# Minibinder design against MgrA

The target was the HTH-type transcriptional regulator MgrA from Salinicoccus.

Target sequence: MTKSTLDERICFNLYNLQRQINRFYNKSILNEMDITYPQFLVLNILQDKKQVNIKTLAKMLRLDTGTISPLIRRMEKLDLVHRWRDADDQRLVYIEATERGKKLEEKLDKSFESFSEAIDIAPEEEEALLAHIKHIDAMLTKNAFRN

Starting binder: SSSDDDDDDDDDDDDSDDAFFARIESLLRIATDSSASPSDRARSLDQALFMMADGKGEEAPALMPLYDAYMAKLQ

Folding the sequences together gives this model.
Amino acid sequence: MTKSTLDERICFNLYNLQRQINRFYNKSILNEMDITYPQFLVLNILQDKKQVNIKTLAKMLRLDTGTISPLIRRMEKLDLVHRWRDADDQRLVYIEATERGKKLEEKLDKSFESFSEAIDIAPEEEEALLAHIKHIDAMLTKNAFRN
Amino acid sequence: SSSDDDDDDDDDDDDSDDAFFARIESLLRIATDSSASPSDRARSLDQALFMMADGKGEEAPALMPLYDAYMAKLQ
């Protein structure tokens, strides 16, 4: 067989695609928003959810809470997020974007719009692609856990 | 030492930055520990790299020697 058989493998194509997407967003994230990639992910979740507790945020990012807490404290020092405790249960710590953080959300929308325009695929094809990616991810997670 | 200064005024800020580097180092230690399971090593490395991506300014160049020191233990 030839070197072109590598070009037909899912893993190699996903590897290359992920690198291209990262370069696309890093260019816009670093140049326009002056934030890090972890900070971008947190703000994106807050744009959608409005508020989350730290435990939920860690689960969504697939990280330990011990990893998320320092990130949130650093974002709070940068005035990107605000933390508060639930009035009824002080163990529940919620996070929401500050006015400065919300100001950056407009640029998040522009970044996502730019990406959507660049790939220019039909909405139903985008939905199908996402479903296949999620299925592969779920199967790999199950197989790693069995070991 | 506790009698030196009443206020311990650097504690919160220094602890916050120390916690960032300390967590990354803890994860790198597990990632390079041959006695840890392959799954634990991979997960710890993934989380360390995630946290290192949050390094800015003077932190970014400080993280590379730390990473290199632990990776050298593998080779």

The structures here are predictions, and every outcome was inferred from them without any measurement.

## Step 1

The first mutations to the binder were Asp13 to Tyr, Ala53 to Trp, Lys56 to Phe and Glu59 to Asp. On the target, Asp13 had grazed Lys77, Ala53 had rested against Pro38, and Lys56 and Glu59 had formed salt bridges with Asp34 and Arg74, respectively.

The calculation disfavored the set, so the starting design remained the reference. No reliable binding mode emerged. Phenylalanine cannot form a salt bridge and tryptophan may have crowded Pro38, but neither effect was isolated.

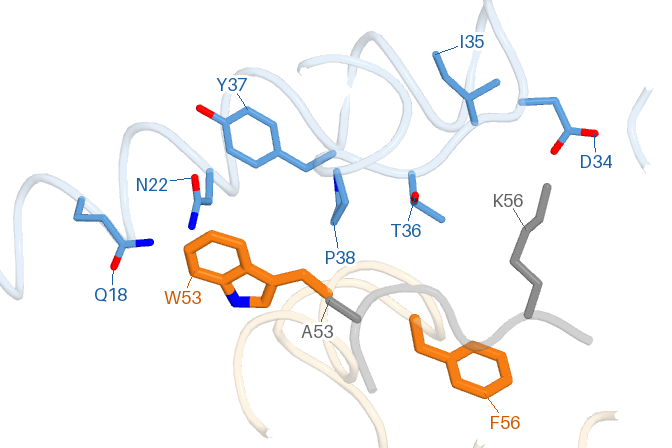
Ala53 to Trp and Lys56 to Phe near target Asp34, Thr36 and Pro38, with old side chains in gray, new ones in orange and target residues in blue. Each close-up shows one of several predicted models, with close polar atoms joined by dashes; the text follows the consensus of the predictions, so the two can differ.

## Step 2

Gln47 was changed to Met and Lys56 to Gln. Gln47, in helix 4, had hydrogen-bonded to the target's Asp64 and Thr67, while Lys56, in the following loop, had paired with its Asp34.

This pair was expected to hurt, and the model could not place the binder with confidence. Losing a hydrogen-bonding amide at 47, a positive charge at 56, or both could explain it.

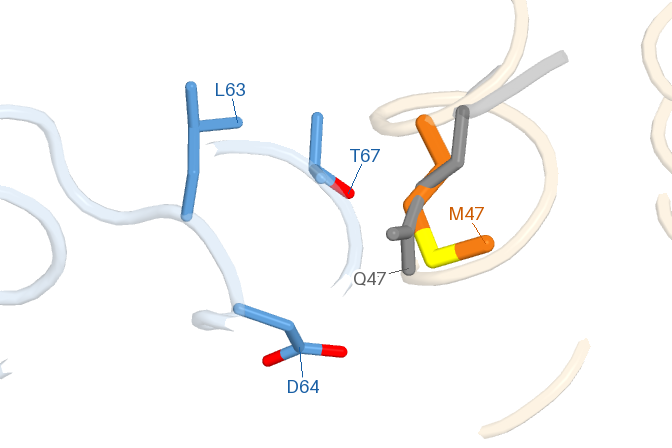
Gln47 to Met beside target Leu63, Asp64 and Thr67.

## Step 3

This step combined Asp12 to Glu, Asp17 to Asn, Phe20 to Tyr and Asp54 to Glu. Asp12 and Asp17 had brushed the target's Lys77, and Phe20 had leaned on its Arg74. Asp54 had formed a salt bridge with that arginine and hydrogen bonds to target Thr36 and Gln39.

Although chemically conservative, the mutations were computed to be unfavorable and left the pose uncertain. Glutamate's extra carbon may have carried the charge at 54 beyond its partners.

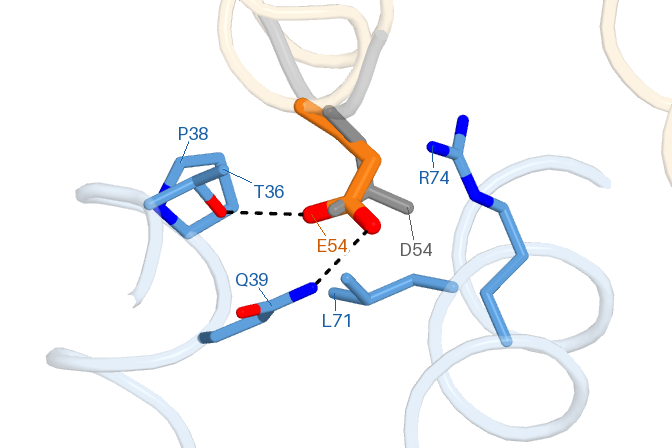
Asp54 to Glu among target Thr36, Gln39 and Arg74.

## Step 4

Gln47 went to Ser and Asp54 to Tyr. Between them, these helix 4 residues had held the target's Asp64, Thr67, Thr36, Gln39 and Arg74 through polar contacts.

The calculation strongly disfavored the pair and found no dependable complex. Serine was perhaps too short to reach its partners, and tyrosine put an uncharged ring where a compact carboxylate had been.

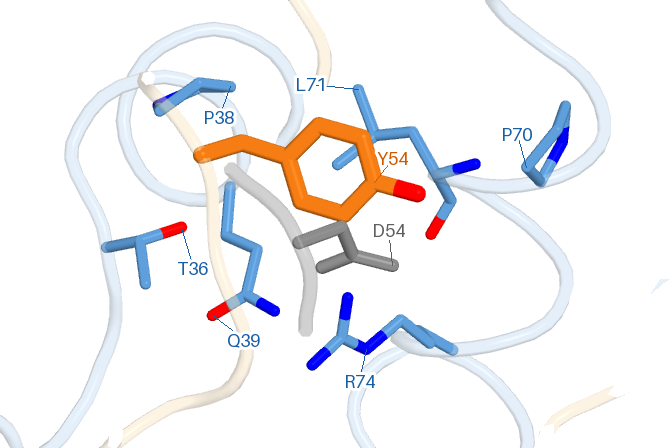
Asp54 to Tyr near target Thr36, Gln39, Leu71 and Arg74.

## Step 5

The mutations were Phe20 to Tyr, Leu27 to Ile, Phe50 to Leu and Met51 to Ser. On the target, Phe20 had met Arg74 and Leu27 had skimmed Thr67. Phe50 had sat among Pro38, Leu41, Leu63 and Leu71, with Met51 covering Thr67 and Pro70.

Together they were expected to hurt badly, and no trustworthy pose was found. Shrinking both 50 and 51 probably left this largely nonpolar surface underfilled.

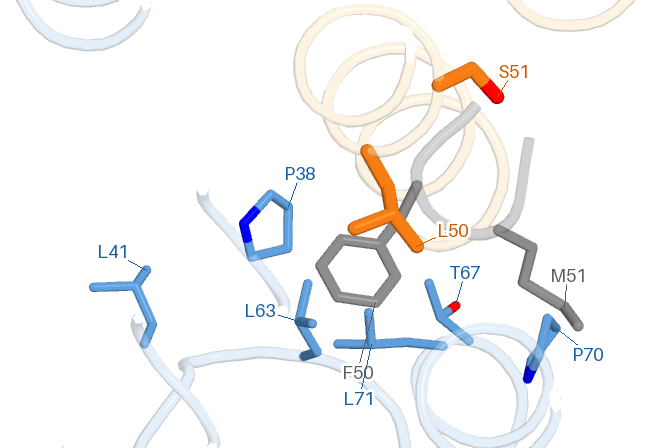
Phe50 to Leu and Met51 to Ser facing target Pro38, Leu63, Pro70 and Leu71.

## Step 6

Asp12 became Asn, Gln47 became Glu, Phe50 became Tyr and Ala53 became Asp. Asp12 had lain at the edge of the target's Lys77, Gln47 had bonded to its Asp64, and Phe50 and Ala53 had both touched its Pro38.

The combination was computed to be highly unfavorable, with no credible placement of the binder. Glu47 could have repelled target Asp64, and the hydroxyl at 50 and charge at 53 may have suited their nonpolar neighbors poorly.

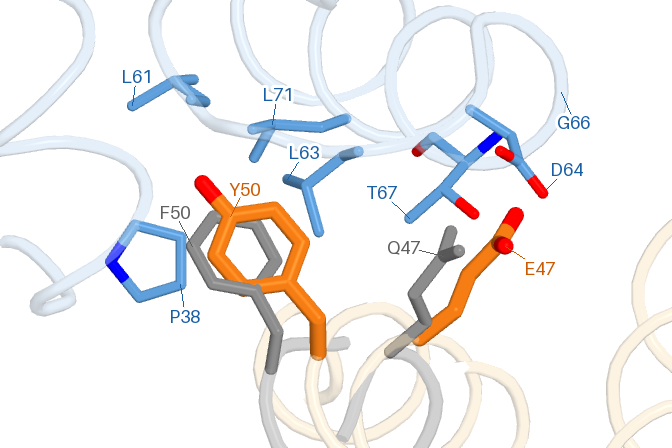
Phe50 to Tyr and Gln47 to Glu near target Leu63, Asp64 and Thr67, with the variant laid onto the earlier design's pose.

## Step 7

Gln47 was changed to Asn on its own. The glutamine had touched the target's Leu63 and hydrogen-bonded to its Thr67 and to both the side chain and backbone of its Asp64.

The calculation favored this mutation, which gave a new reference. Asn47 kept the bonds to Thr67 and the Asp64 backbone, lost the one to the Asp64 side chain, and now also nestled against Thr67. The pose shifted, and binder Arg23 let go of target Gly66 and Thr67. A shorter amide may have seated the helix better while preserving chemistry that Met, Ser and Glu lacked.

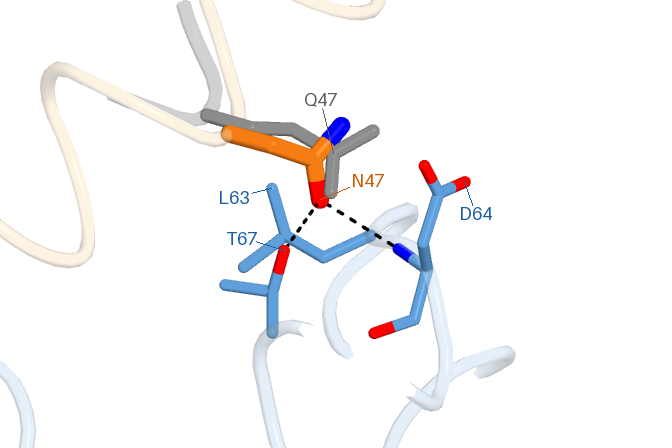
Gln47 to Asn beside target Leu63, Asp64 and Thr67.

## Step 8

This step made Asp9 to Thr, Phe20 to Ala, Phe50 to Asn and Gly55 to Ala. On the target, Asp9 had touched Thr65, Phe20 had lain against Arg74, and Gly55 had grazed Thr36. Phe50 had occupied the patch around Leu63, Ile68 and Leu71.

A large unfavorable effect was computed, and the complex could not be modelled reliably. Removing both aromatic rings was the likeliest cause, since neither replacement could cover the same surface.

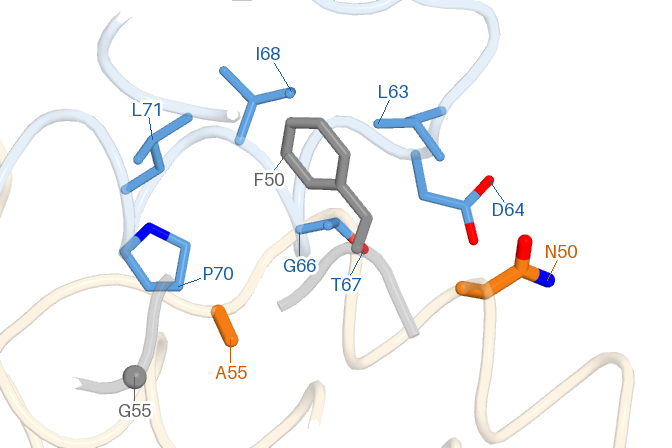
Phe50 to Asn and Gly55 to Ala with target Leu63, Ile68 and Leu71, the variant laid onto the earlier design's pose.

## Step 9

The acidic N-terminal stretch received Asp7 to Ala, Asp8 to Phe, Asp10 to Phe and Asp12 to Glu. Asp7 and Asp8 had only brushed the target's Lys55 and Arg91, respectively, and the other two had no lasting contact.

The calculation was indifferent, so the reference was kept. In a shifted pose, Phe10 met target Arg83 and Val93 and Glu12 grazed target Arg73, while Ala7 and Phe8 found no stable partner. These peripheral contacts apparently added little.

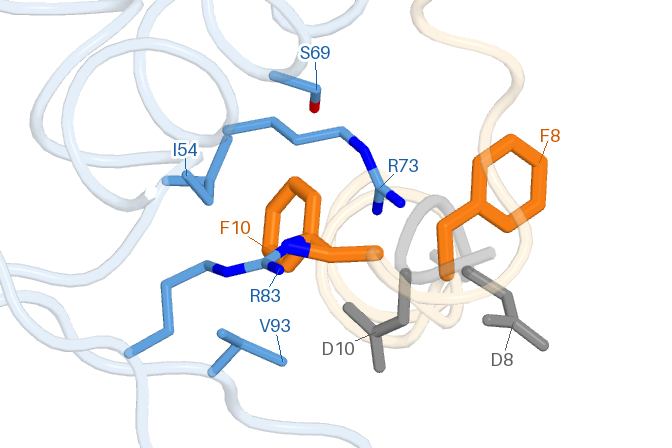
Asp10 to Phe and Asp8 to Phe with target Arg73, Arg83 and Val93, the old binder laid onto the new pose.

## Step 10

The only mutation was Lys56 to Arg. The lysine had rested on the target's Thr36 and hydrogen-bonded to the backbone of its Asp34.

It was expected neither to help nor to hurt, and was not carried forward. The pose moved, and Arg56 retained the Thr36 contact without the hydrogen bond. Either long, positive side chain seemed acceptable here.

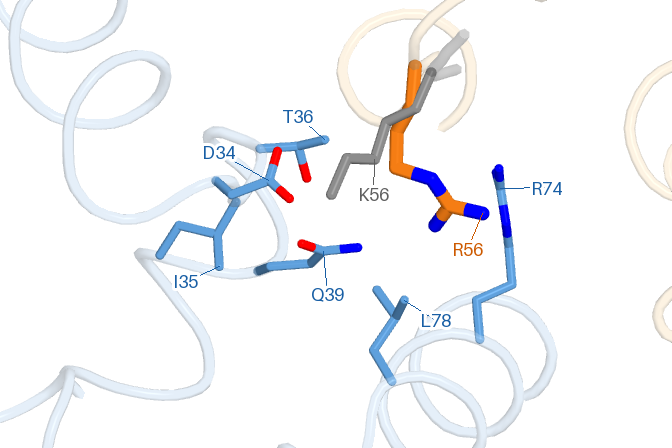
Lys56 to Arg near target Asp34, Thr36 and Leu78.

## Step 11

Ser16 was changed to Pro and Ala53 to Gln. Ser16, at the start of helix 3, had made slight contact with the target's Arg73, and Ala53 had sat against its Pro38.

The pair was computed to be favorable and entered the reference. Pro16 lay against target Arg73 and Arg74, and Gln53 stayed on Pro38. Binder Asp17 gained a salt bridge to Arg74, and binder Arg23 returned to target Gly66. Proline suits the first turn of a helix and may have steadied this one, though its share could not be separated from the glutamine's.

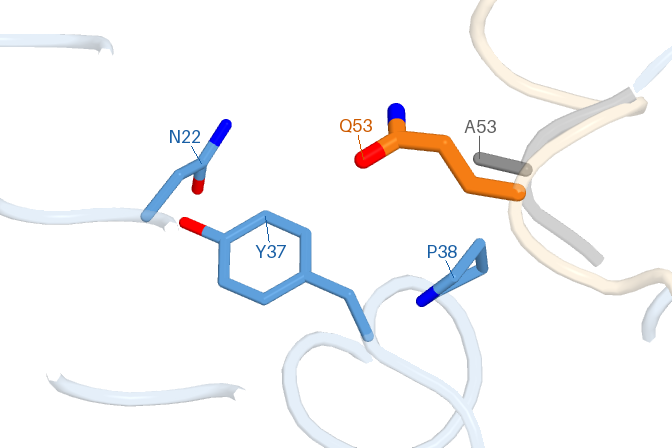
Ala53 to Gln beside target Asn22, Tyr37 and Pro38.

## Step 12

Phe50 was replaced with His. The phenyl ring had been surrounded by the target's Pro38, Leu41, Leu63 and Leu71.

This single mutation was disfavored by the calculation. His50 reached Pro38 and Leu63 but lost Leu41 and Leu71, although binder Met51 picked up Leu71. A smaller, more polar ring probably filled the hydrophobic patch less well, consistent with the earlier sets containing Leu, Tyr or Asn here.

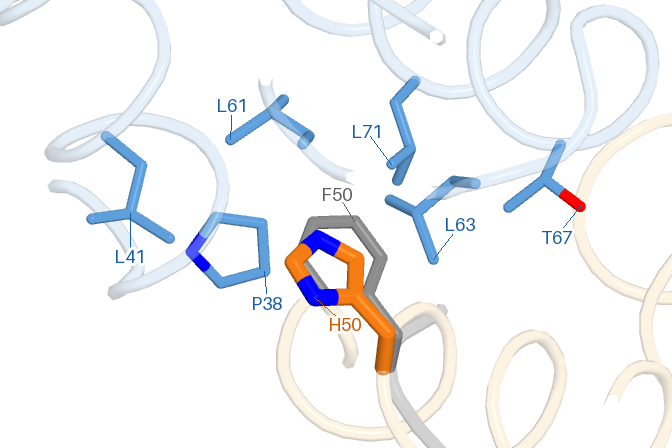
Phe50 to His among target Pro38, Leu41, Leu63 and Leu71.

## Step 13

The next set was Ser3 to Phe, Arg23 to Trp, Ala42 to Ser and Lys56 to Arg. Ser3 and Ala42 had no persistent partners. Arg23 had hydrogen-bonded to the target's Gly66 backbone, and Lys56 to its Asp34 backbone.

These mutations were expected to help, and all were carried forward. Trp23 lay on target Pro70. Arg56 kept the backbone bond and added a salt bridge with Asp34 and contact with target Leu78, while binder Asp17 reached target Lys77. Phe3 and Ser42 stayed clear. Tryptophan's flat face on the proline ring was a plausible contributor, especially as Arg56 alone had been neutral in an earlier background.

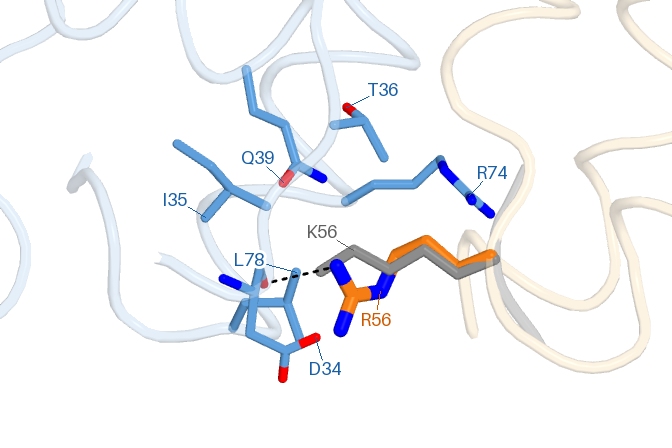
Lys56 to Arg with target Asp34, Thr36 and Leu78.

## Step 14

Phe21, in helix 3, was changed to Arg. It had made no sustained contact with the target.

The mutation was computed to be very unfavorable, leaving the binder without a reliable pose. Interface contacts did not explain this. Phe21 may have supported the binder's own hydrophobic core, where a charge would be costly.

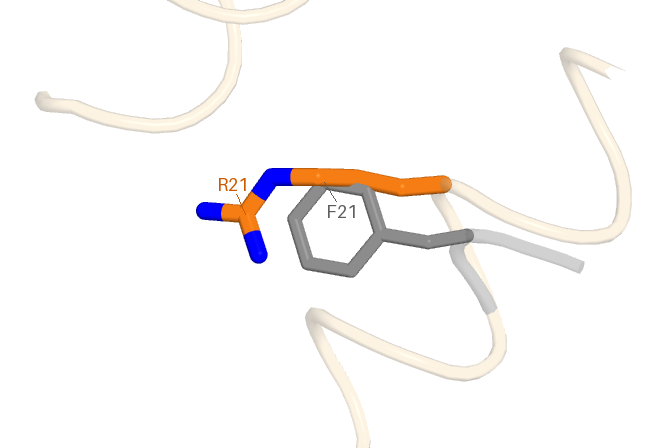
Phe21 to Arg, with no target residue close enough to be drawn.

## Step 15

Asp6 went to Glu, Asp15 to Asn, Phe50 to Tyr and Gln53 to Glu. Asp6 had no regular partner. On the target, Asp15 had formed a salt bridge with Lys77, Phe50 had contacted Pro38, Leu63 and Leu71, and Gln53 had hydrogen-bonded to Asn22.

The calculation heavily disfavored the set, and the binding mode became uncertain. As in step 6, a hydroxyl at 50 came with an acid at 53, so their effects remained entangled. Removing the charge at 15 could also have contributed.

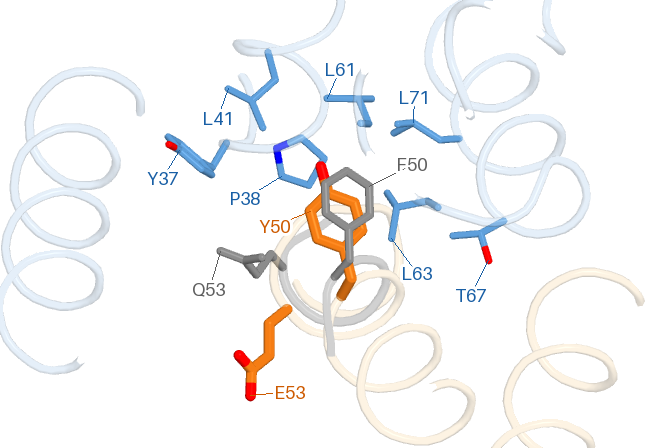
Phe50 to Tyr and Gln53 to Glu near target Pro38, Leu63 and Leu71, with the variant laid onto the earlier design's pose.

## Step 16

Leu27 was changed to Met and Arg43 to Val. Leu27 had skimmed the target's Thr67, and Arg43 had formed a salt bridge with its Asp64.

The pair was expected to hurt. Met27 made no lasting contact, Val43 only grazed Asp64, and binder Asn47 lost its hold on that aspartate too. Binder Trp23 gained contacts with target Gly66 and Thr67, but these apparently did not offset the loosening around Asp64.

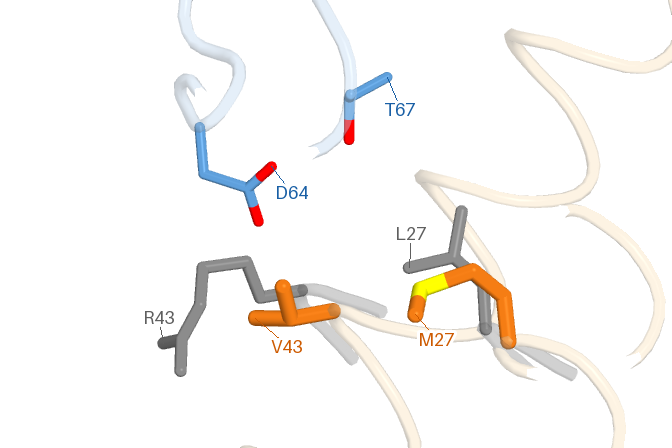
Arg43 to Val and Leu27 to Met near target Asp64 and Thr67.

## Step 17

This step paired Asp11 to Glu with Glu59 to Arg. Asp11 had no stable target contact, while Glu59, in helix 5, had formed a salt bridge with the target's Arg74.

The computed effect was unfavorable. Neither new side chain engaged the target, and the pose shifted. Binder Trp23 gained hydrogen bonds to target Gly66 and Thr67, but binder Asp17 and Arg56 slipped off target Lys77 and Leu78, respectively. Reversing the charge beside Arg74 was the likelier cause.

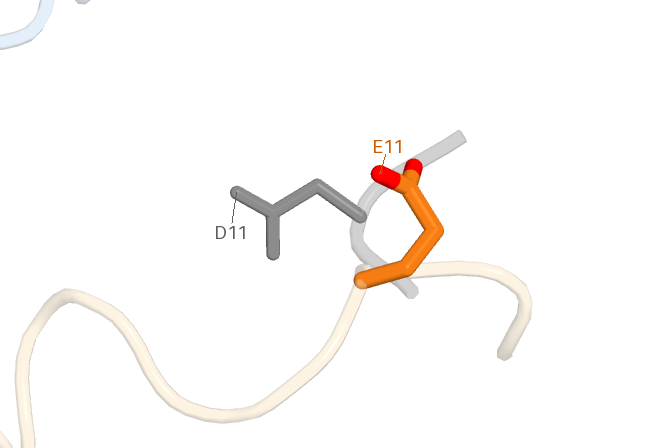
Asp11 to Glu, with the old binder laid onto the new pose and no target residue close enough to be drawn.

## Step 18

The mutations were Asp6 to Glu, Asp14 to Met, Gly55 to Ala and Met64 to Gln. Asp14 had brushed the target's Arg73 and Gly55 its Thr36, while the other two had no consistent contact.

The set was favored by the calculation and became the reference. The backbones of binder Met14 and Asp11 hydrogen-bonded to target Arg73, and binder Trp23 bonded to the target's Gly66 backbone, although binder Asp17 lost its contact with target Lys77. Glu6 and Ala55 touched the target only lightly, and Gln64 stayed away. The region around 14 may have settled better against Arg73, but no mutation could be credited alone.

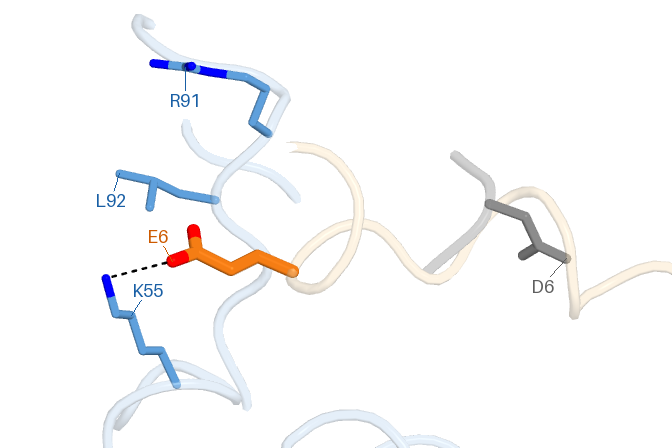
Asp6 to Glu with target Lys55, Arg91 and Leu92, the old binder laid onto the new pose.

## Step 19

Asp8 was changed to Ala and Asp18 to Glu. Asp8 had just reached the target's Arg85, and Asp18 had no lasting partner.

The pair was computed to be roughly neutral and was not kept. Neither new residue engaged the target, and binder Asp11 lost its backbone bond to target Arg73, which suggested that this bond mattered little by itself.

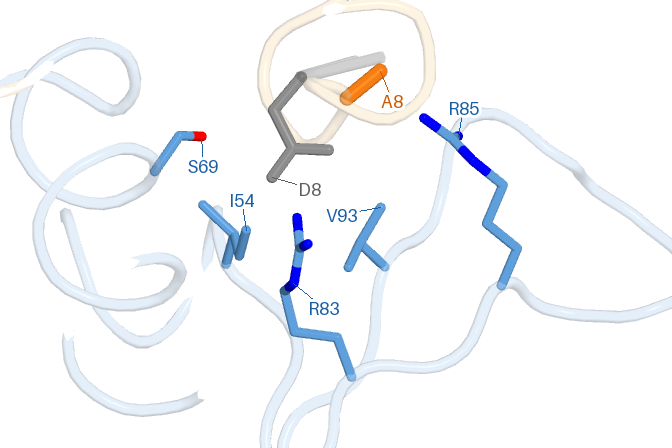
Asp8 to Ala with target Arg83, Arg85 and Val93.

## The final design

The best design was the reference from step 18, carrying the mutations of steps 7, 11, 13 and 18. The calculation favored it over the start by a wide margin and modelled its interface with confidence.

Final binder: SSFDDEDDDDDDDMDPDDAFFAWIESLLRIATDSSASPSDRSRSLDNALFMMQDARGEEAPALQPLYDAYMAKLQ

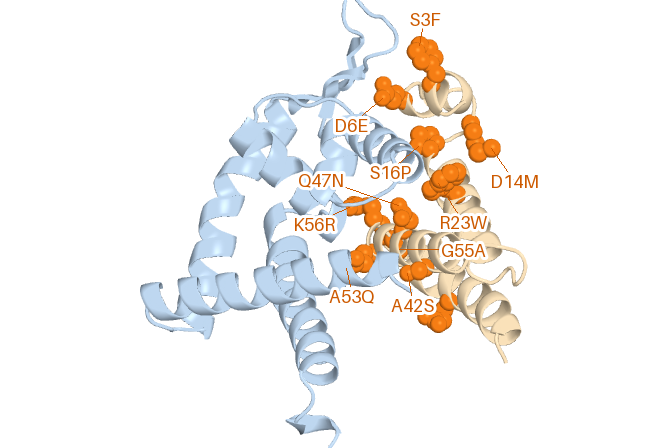
The whole final complex, with the target in pale blue, the binder in pale orange and side chains that differ from the start as orange spheres.

## What the predictions favored

Binder helix 4 carried the center of the interface. The predictions favored a large, nonpolar ring at 50, with Phe filling the patch of target Pro38, Leu41, Leu63 and Leu71 and Met51 alongside. They favored a short, neutral amide at 47 and a positive Arg43, both holding target Asp64. Asp54 linked target Thr36, Gln39 and Arg74, and Gln53 reached target Asn22.

Around that center, the favored designs matched the target's charges. Binder Asp15, Asp17 and Glu59 faced target Arg74 and Lys77, and Arg or Lys at 56 faced target Asp34. In helix 3, Pro16 and Phe20 lay against target Arg74, and Trp23 covered target Gly66, Thr67 and Pro70.

The clearest things to avoid, each disfavored alone, were His at 50 and Arg in place of Phe21. Evidence from combined mutations also argued against other smaller or more polar residues at 50, replacing Asp54, acids at 47 or 53, and removing the charges at 43, 56 or 59. Remodelling the acidic stretch from 7 to 12 offered no predicted gain.